Substitutions in a helical minibinder against Shroom3-like protein

The site on this target, the Shroom3-like protein from Lophotrochozoa, posed a problem of mixed chemistry. One target helix set the greasy Ala70 and Leu75 among Glu71, Gln74, Lys77 and Ser78, and the loop after it placed an aromatic ring, Phe80, next to the polar Asn81. A binder had to cover the nonpolar surface without stranding the polar groups beside it.

Target sequence: MTEGSRRLEVRALEVVLKGGSPWGFSLKGGAEIRSALTVSKVEPDGKANGLLEAGDILLSINDVHCRSRAEAIQLVKSAFNTLTLTVWR

Starting binder sequence: SREELEEILEEKMGAMGRLIRVYRRLLRNPTEEGREYARENPEKYRRNVESLGRFIVKLGEAIDALREAIERQ

Predicted starting complex, target first:
């Protein structure tokens, strides 16, 4: 085994935010600009602090896959008091 | 290029299908959490449902425009 034992396999993570909007994170990128949809900022006093990280790649919102930032904004707005995200960290 | 436009169109068609399903569930088959939210936040619920509806209309317009642009390629 050459270098394989030191490499970690990246897995999708489930992150659950509760309490309703505002959720305390921002998005950048997305399919509109041929980039990964990515968490750009996590508010230190917000509901996402300690749960999401800047750089997380957003894969799904409440079990709906999305790659578009505009689509993601609508899906977040359609959430209620629970926002379940799948991210690639 | 034509290939780039076709890729964008395919993605927008996929998004349309996903968003229509979300919209229909909000209107017809809400979860218990959704029903409680709508009861406690009637104006915010209404505004968010309307926002999604408007986005779907705009997405349809973008899809139509892409089809026309591809025909001109």

The starting binder had 73 residues and met the target with three helices. Each design was made from, and compared with, the best sequence so far, called the parent sequence. All structures and outcomes here were computed, and none was tested by experiment.

1. Think of I8E with A15E as a large downgrade to predicted binding. In the binder's first helix, Ile8 had made no steady target contact and Ala15 had only grazed the target's Glu71. The variant had no reliable pose. A carboxylate at position 15 may have been repelled by Glu71, although the loss of the hydrophobic Ile8 could also have contributed.

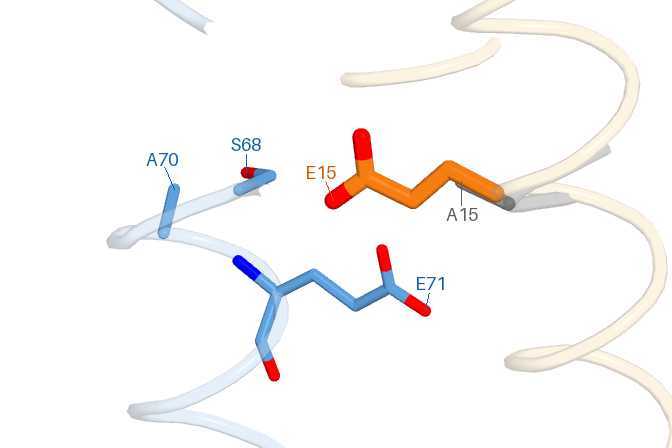
A15E overlaid on the parent pose near target Ser68, Ala70 and Glu71, with the old side chain gray, the new one orange and target residues blue. The close-ups each come from a single predicted structure, whose polar contacts are dashed; the discussion ignores those that don't recur across predictions.

2. When Y37W and L52F were made in this binder, predicted binding went up. In the second helix, Trp37 lay against the target's Phe80 as the tyrosine had. In the third, Phe52 kept its backbone hydrogen bond to target Gln74 and added packing against Gln74 and Ser78. The larger rings plausibly covered more surface, although binder Glu33 lost its contact with Phe80 and its bond to the Thr82 backbone. Neither substitution could be credited alone, and both entered the parent sequence.

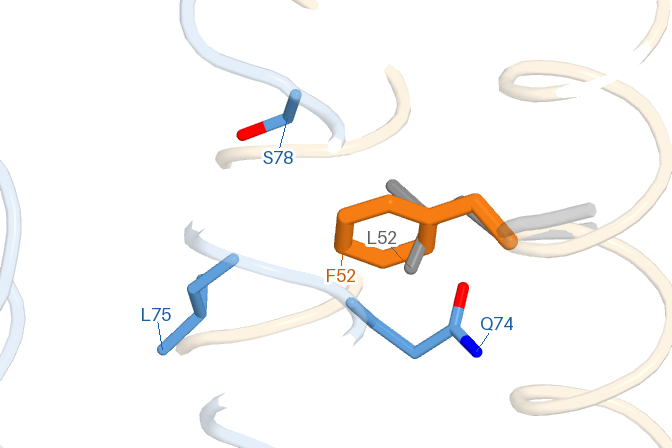
L52F beside target Gln74, Leu75 and Ser78.

3. E33K with N48D probably impaired binding severely, according to the prediction. Binder Glu33 had lightly touched target Asn81 and Thr82, while Asn48, in the third helix, had rested against Lys77 and hydrogen-bonded to its backbone. No dependable pose emerged. Aspartate lacks asparagine's amide donor, which may have cost that bond, but the charge reversal at 33 was also a candidate.

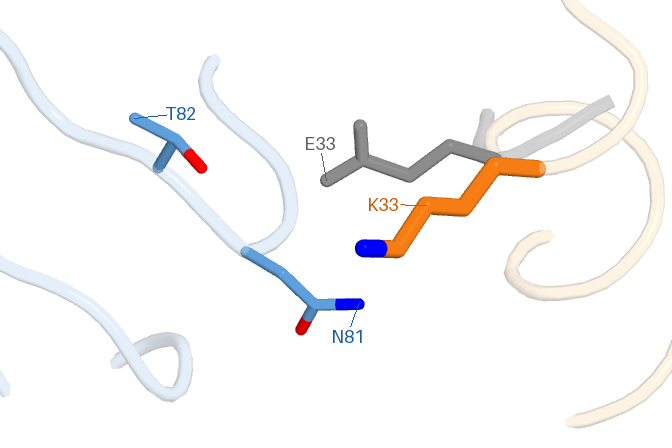
E33K overlaid on the parent pose near target Asn81 and Thr82.

4. What S51A with F55I produced was much weaker predicted binding. In the third helix, Ser51 had hydrogen-bonded to target Gln74 and Lys77, and Phe55 had covered Ala70, Glu71 and Gln74. The variant could not be placed with confidence. Losing both a hydroxyl and a broad ring presumably loosened the hold on the target helix.

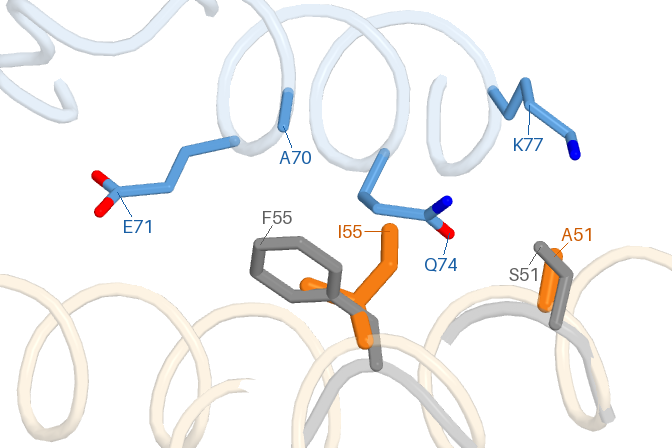
F55I and S51A overlaid on the parent pose with target Ala70, Glu71, Gln74 and Lys77.

5. L19Q with F52M greatly weakened predicted binding. Leu19, in the first helix, had sat against target Glu71 and Leu75, and Phe52 against Gln74 and Ser78. The resulting pose was uncertain. A polar amide would be a poor neighbor for Leu75, and flexible methionine might not replace a ring, but the two effects were not separated.

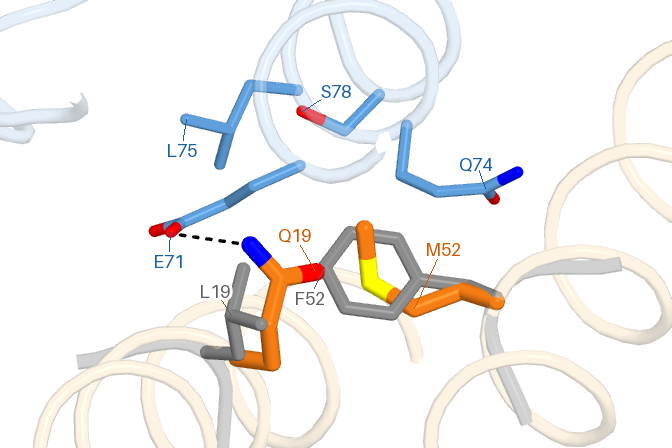
F52M and L19Q with target Glu71, Gln74, Leu75 and Ser78.

6. Seemingly, the L19Y and N48Q variant had a far lower predicted affinity than the parent sequence. It gave no trustworthy pose. Tyrosine may have been too bulky for leucine's place against target Glu71 and Leu75, or glutamine's extra methylene may have carried the amide past the Lys77 backbone.

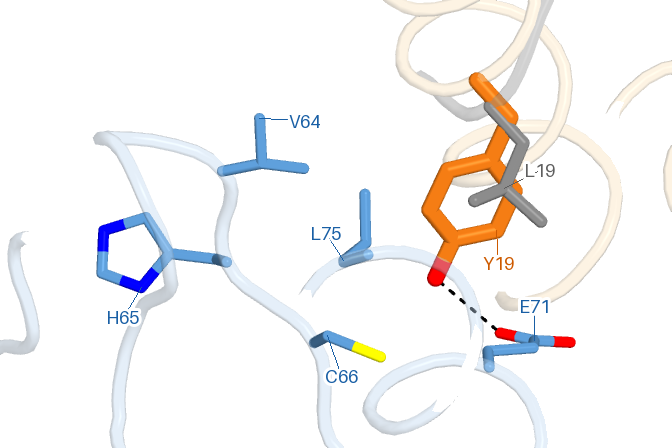
L19Y near target Val64, His65, Cys66, Glu71 and Leu75.

7. Think of I20M as an upgrade to predicted binding. Neither residue at this first-helix position made steady contact with the target, and binder Val22 lost its packing on target Val64. The contacts did not explain the gain, though a change in the binder's internal packing was possible. Met20 joined the parent sequence.

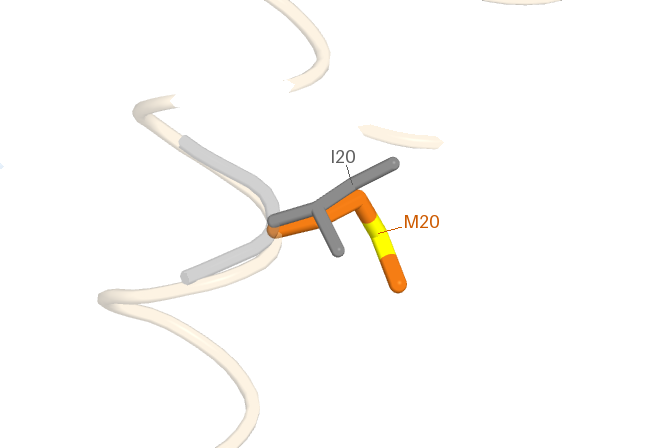
I20M, with no target residue close enough to be drawn.

8. With W37Q in the binder, predicted binding went down sharply. Trp37 had lain against target Phe80, and the glutamine variant had no reliable pose. Because this substitution came alone, it suggested that a smaller, polar side chain could not replace the broad indole face next to that ring.

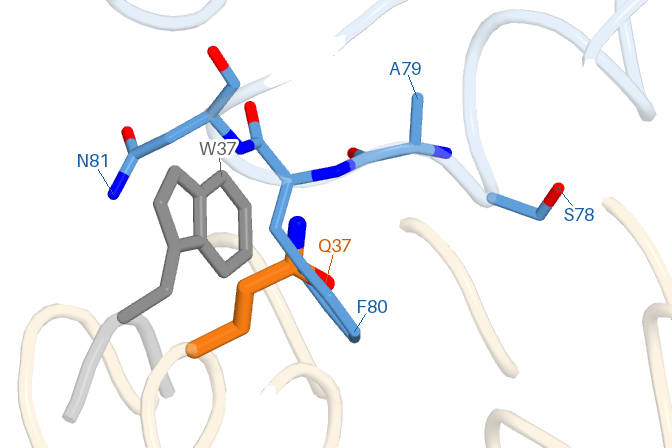
W37Q overlaid on the parent pose with target Ser78, Ala79, Phe80 and Asn81.

9. N48R probably impaired binding, and by a wide predicted margin. Arginine kept the hydrogen bond to the target's Lys77 backbone and added others to Ser21 and the Ala79 backbone, but no longer packed on Lys77. Elsewhere, binder Lys44 lost its bond to Ser21, Ser51 its bond to Lys77, and Leu26 its contact with Ser78. The long, charged side chain appeared to make its new bonds at its neighbors' expense.

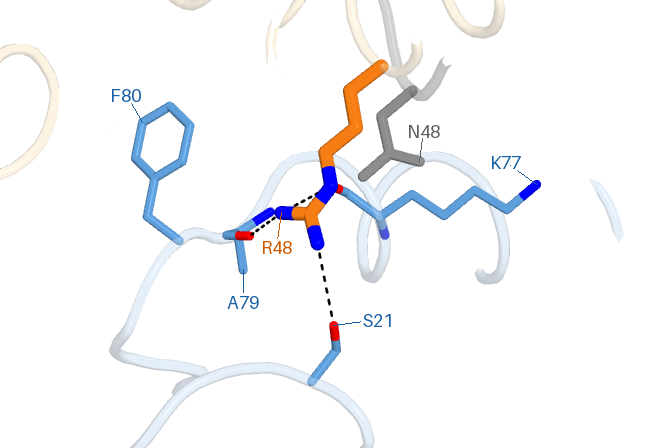
N48R among target Ser21, Lys77, Ala79 and Phe80.

10. What F52L with E61R produced was far weaker predicted binding. Leu52 retained the backbone bond and packing with target Gln74 but no longer reached Ser78. Position 61, further along the third helix, had no steady target contact with either charge. The lost packing was small for so large a drop, and the charge reversal may have acted indirectly.

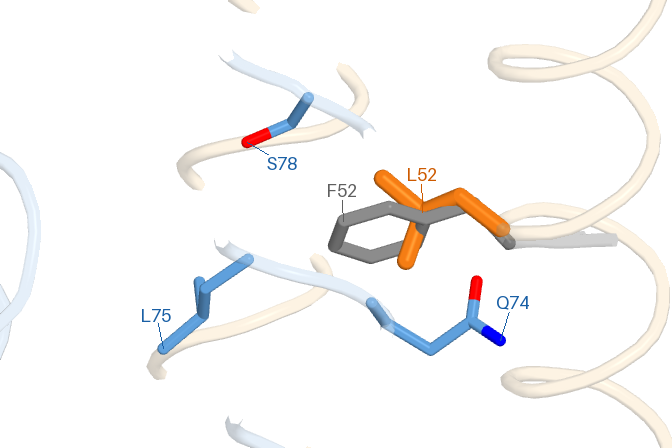
F52L next to target Gln74, Leu75 and Ser78.

11. V49I had essentially no effect on predicted binding. Neither valine nor isoleucine at this third-helix position touched the target steadily, so the extra methylene apparently had little to add. The parent sequence kept Val49.

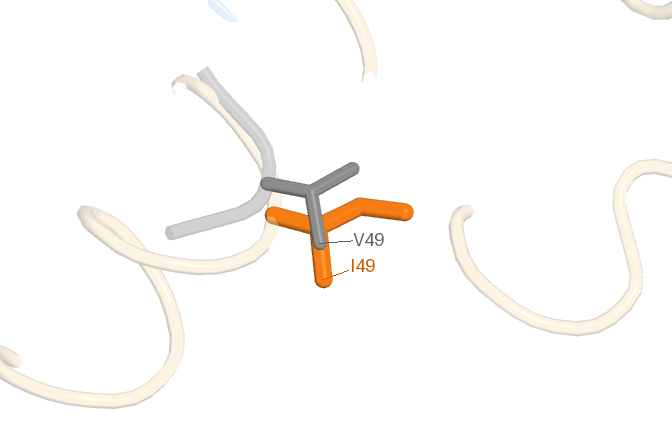
V49I, with no target residue near enough to appear.

12. Compared with the parent sequence, the L19I and E33Q variant seemed to have a much lower predicted affinity. Leu19 had packed on target Glu71 and Leu75, and Glu33 by then lay against Asn81 and hydrogen-bonded to its backbone. Although both substitutions were conservative, no confident placement was found. Isoleucine's branching near the backbone or the loss of glutamate's charge could have been responsible.

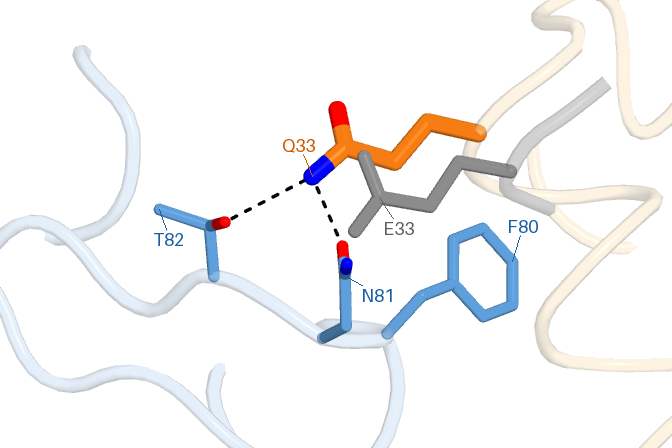
E33Q near target Phe80, Asn81 and Thr82.

13. Think of E33D with F55K as a major downgrade to predicted binding. The variant's pose was unreliable. Aspartate kept the charge but may have been too short to reach the target's Asn81 backbone. Lysine, though opposite in charge to target Glu71, offered no flat ring to lay across Ala70, Glu71 and Gln74.

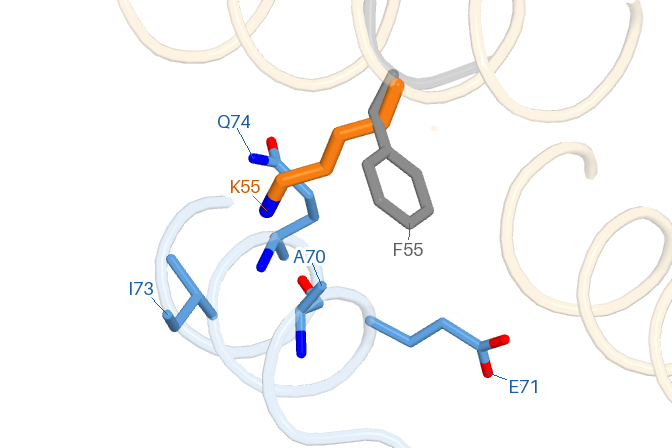
F55K overlaid on the parent pose with target Ala70, Glu71, Ile73 and Gln74.

14. When G34N and F52L were made together, predicted binding rose. In the second helix, Gly34 had brushed target Phe80, and Asn34 lightly touched Ala79 as well. Leu52 kept only the backbone bond to Gln74. Binder Glu33 gained hydrogen bonds to Asn81 and Thr82, and Trp37 gained packing on Asn81, while Leu19, Val22 and Leu26 lost contacts with Glu71, Leu75 and Ser78, respectively. The grip seemed to shift toward the Phe80 loop. F52L had also been in design 10, so the contrasting outcomes probably reflected its partners, G34N here and E61R there. Asn34 and Leu52 were both carried forward.

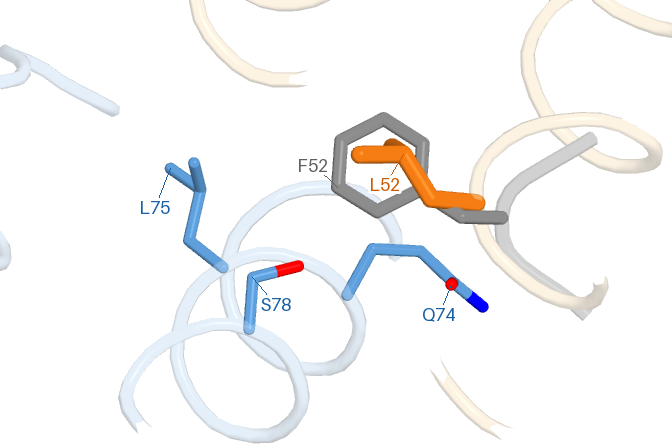
F52L alongside target Gln74, Leu75 and Ser78.

15. N34Y with K44A probably impaired binding heavily, going by the prediction. Asn34 had just reached target Ala79 and Phe80, and Lys44, in the third helix, had hydrogen-bonded to Ser21. No dependable pose was obtained. Alanine could not make that bond, and tyrosine may have crowded the loop.

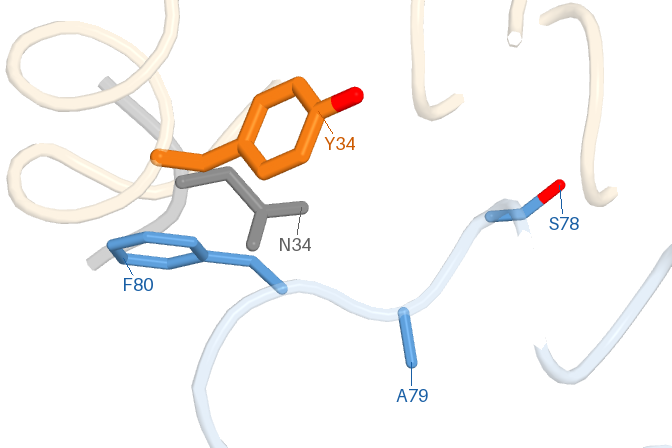
N34Y near target Ser78, Ala79 and Phe80.

16. What E11Q produced was essentially unaltered predicted binding. Glu11, in the first helix, had formed a salt bridge with target Arg67, whereas the neutral glutamine made no steady contact. The bridge apparently contributed little, as is common for ion pairs exposed to water. Glu11 stayed in the parent sequence.

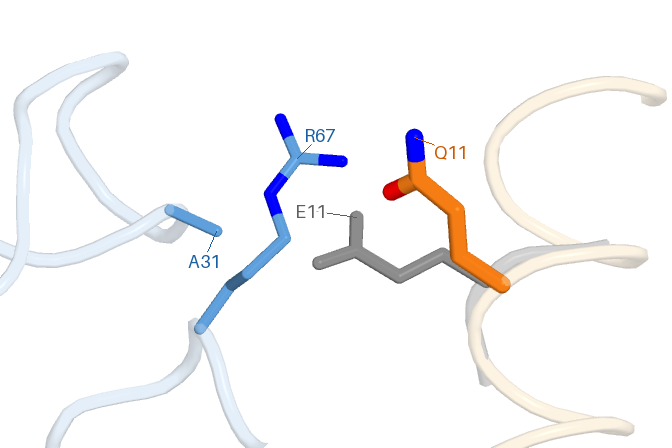
E11Q with target Ala31 and Arg67.

17. E4F with Y45I markedly weakened predicted binding. In the first helix, Phe4 replaced a salt bridge to target Arg34 with packing. In the third, Ile45 still touched Phe80, but without tyrosine's ring. Binder Glu33 lost its packing on Asn81 and its bonds to Asn81 and Thr82. Along the target helix, Arg18 gained a salt bridge with Glu71, Leu19 packing on Glu71, and Leu26 packing on Ser78. This roughly reversed the shift in design 14 and suggested that the loop contacts mattered more, though neither substitution could be singled out.

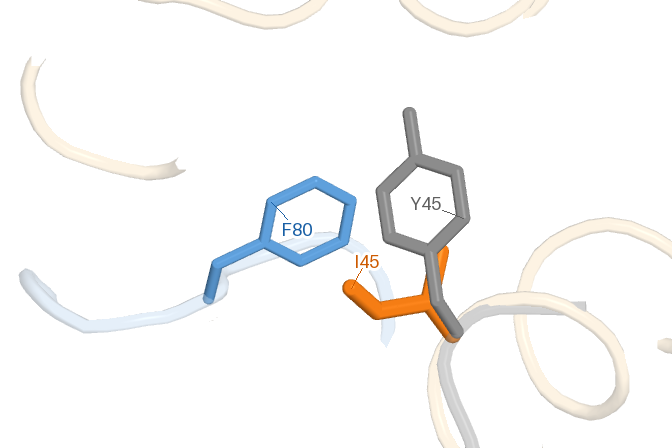
Y45I against target Phe80.

18. Seemingly, the E11D variant had about the same predicted affinity as the parent sequence. Aspartate kept the salt bridge with target Arg67 but sat close to the like-charged Glu71. As with glutamine, position 11 appeared tolerant, and the substitution was not adopted.

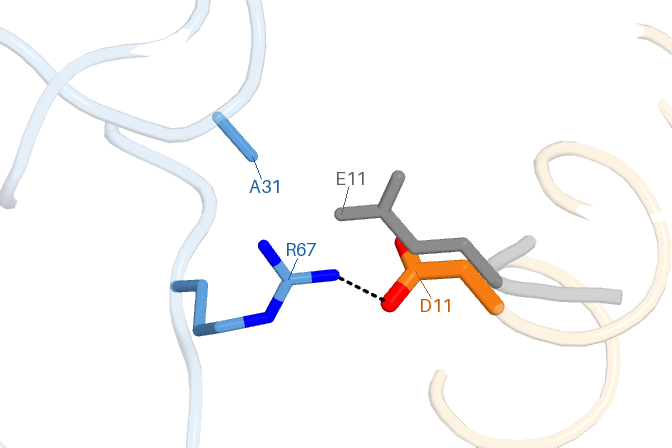
E11D with target Ala31 and Arg67.

19. Think of W37L as a large downgrade to predicted binding. Trp37 had by then spanned target Gly19, Gly20, Phe80 and Asn81, and with leucine there was no reliable pose. Taken with W37Q, this implied that hydrophobicity alone was not enough, and that the position needed a large, flat side chain to cover both loops.

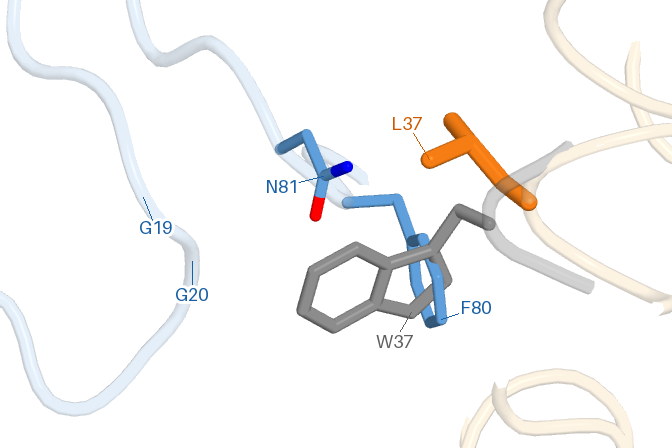
W37L with target Gly19, Gly20, Phe80 and Asn81.

The best sequence overall was design 14, which had a confidently modelled interface and was predicted to bind far better than the start. It carried I20M, G34N and Y37W, with position 52 back at its original leucine.

Final binder sequence: SREELEEILEEKMGAMGRLMRVYRRLLRNPTEENREWARENPEKYRRNVESLGRFIVKLGEAIDALREAIERQ

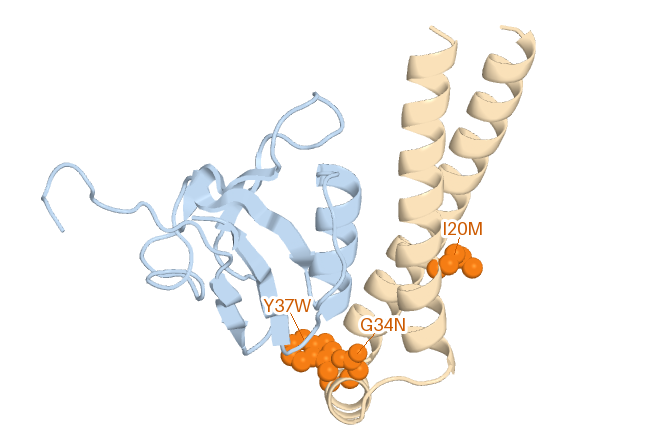
The whole final complex, with the target pale blue, the binder pale orange and side chains that differ from the start as orange spheres.

The predictions favored a binder that enclosed the target's Phe80 and gripped the helix before it. The clearest preferences were a large aromatic at binder position 37, where tryptophan far outdid glutamine and leucine, and the compact Asn48 over arginine at the Lys77 backbone. Binder Leu26 and Tyr45 completed the packing around Phe80, while Glu33 hydrogen-bonded to target Asn81 and Thr82, and Lys44 to Ser21. Along the target helix, the favored arrangement put Phe55 over Ala70, Glu71 and Gln74, Leu19 against Leu75, the Ser51 hydroxyl by Gln74 and Lys77, and the small Ala15 beside Glu71. The evidence for most of these was less direct, because they were changed only in pairs, and Leu26 not at all.

The models also favored Met20, for reasons the contacts did not reveal, and Asn34 when paired with Leu52. Position 52 accommodated leucine or phenylalanine depending on context, and positions 11 and 49 tolerated conservative changes. The predictions argued for avoiding a smaller side chain at 37, a long, charged one at 48 and, more tentatively, an acid at 15 or any substitution that pulled Glu33 away from the Phe80 loop.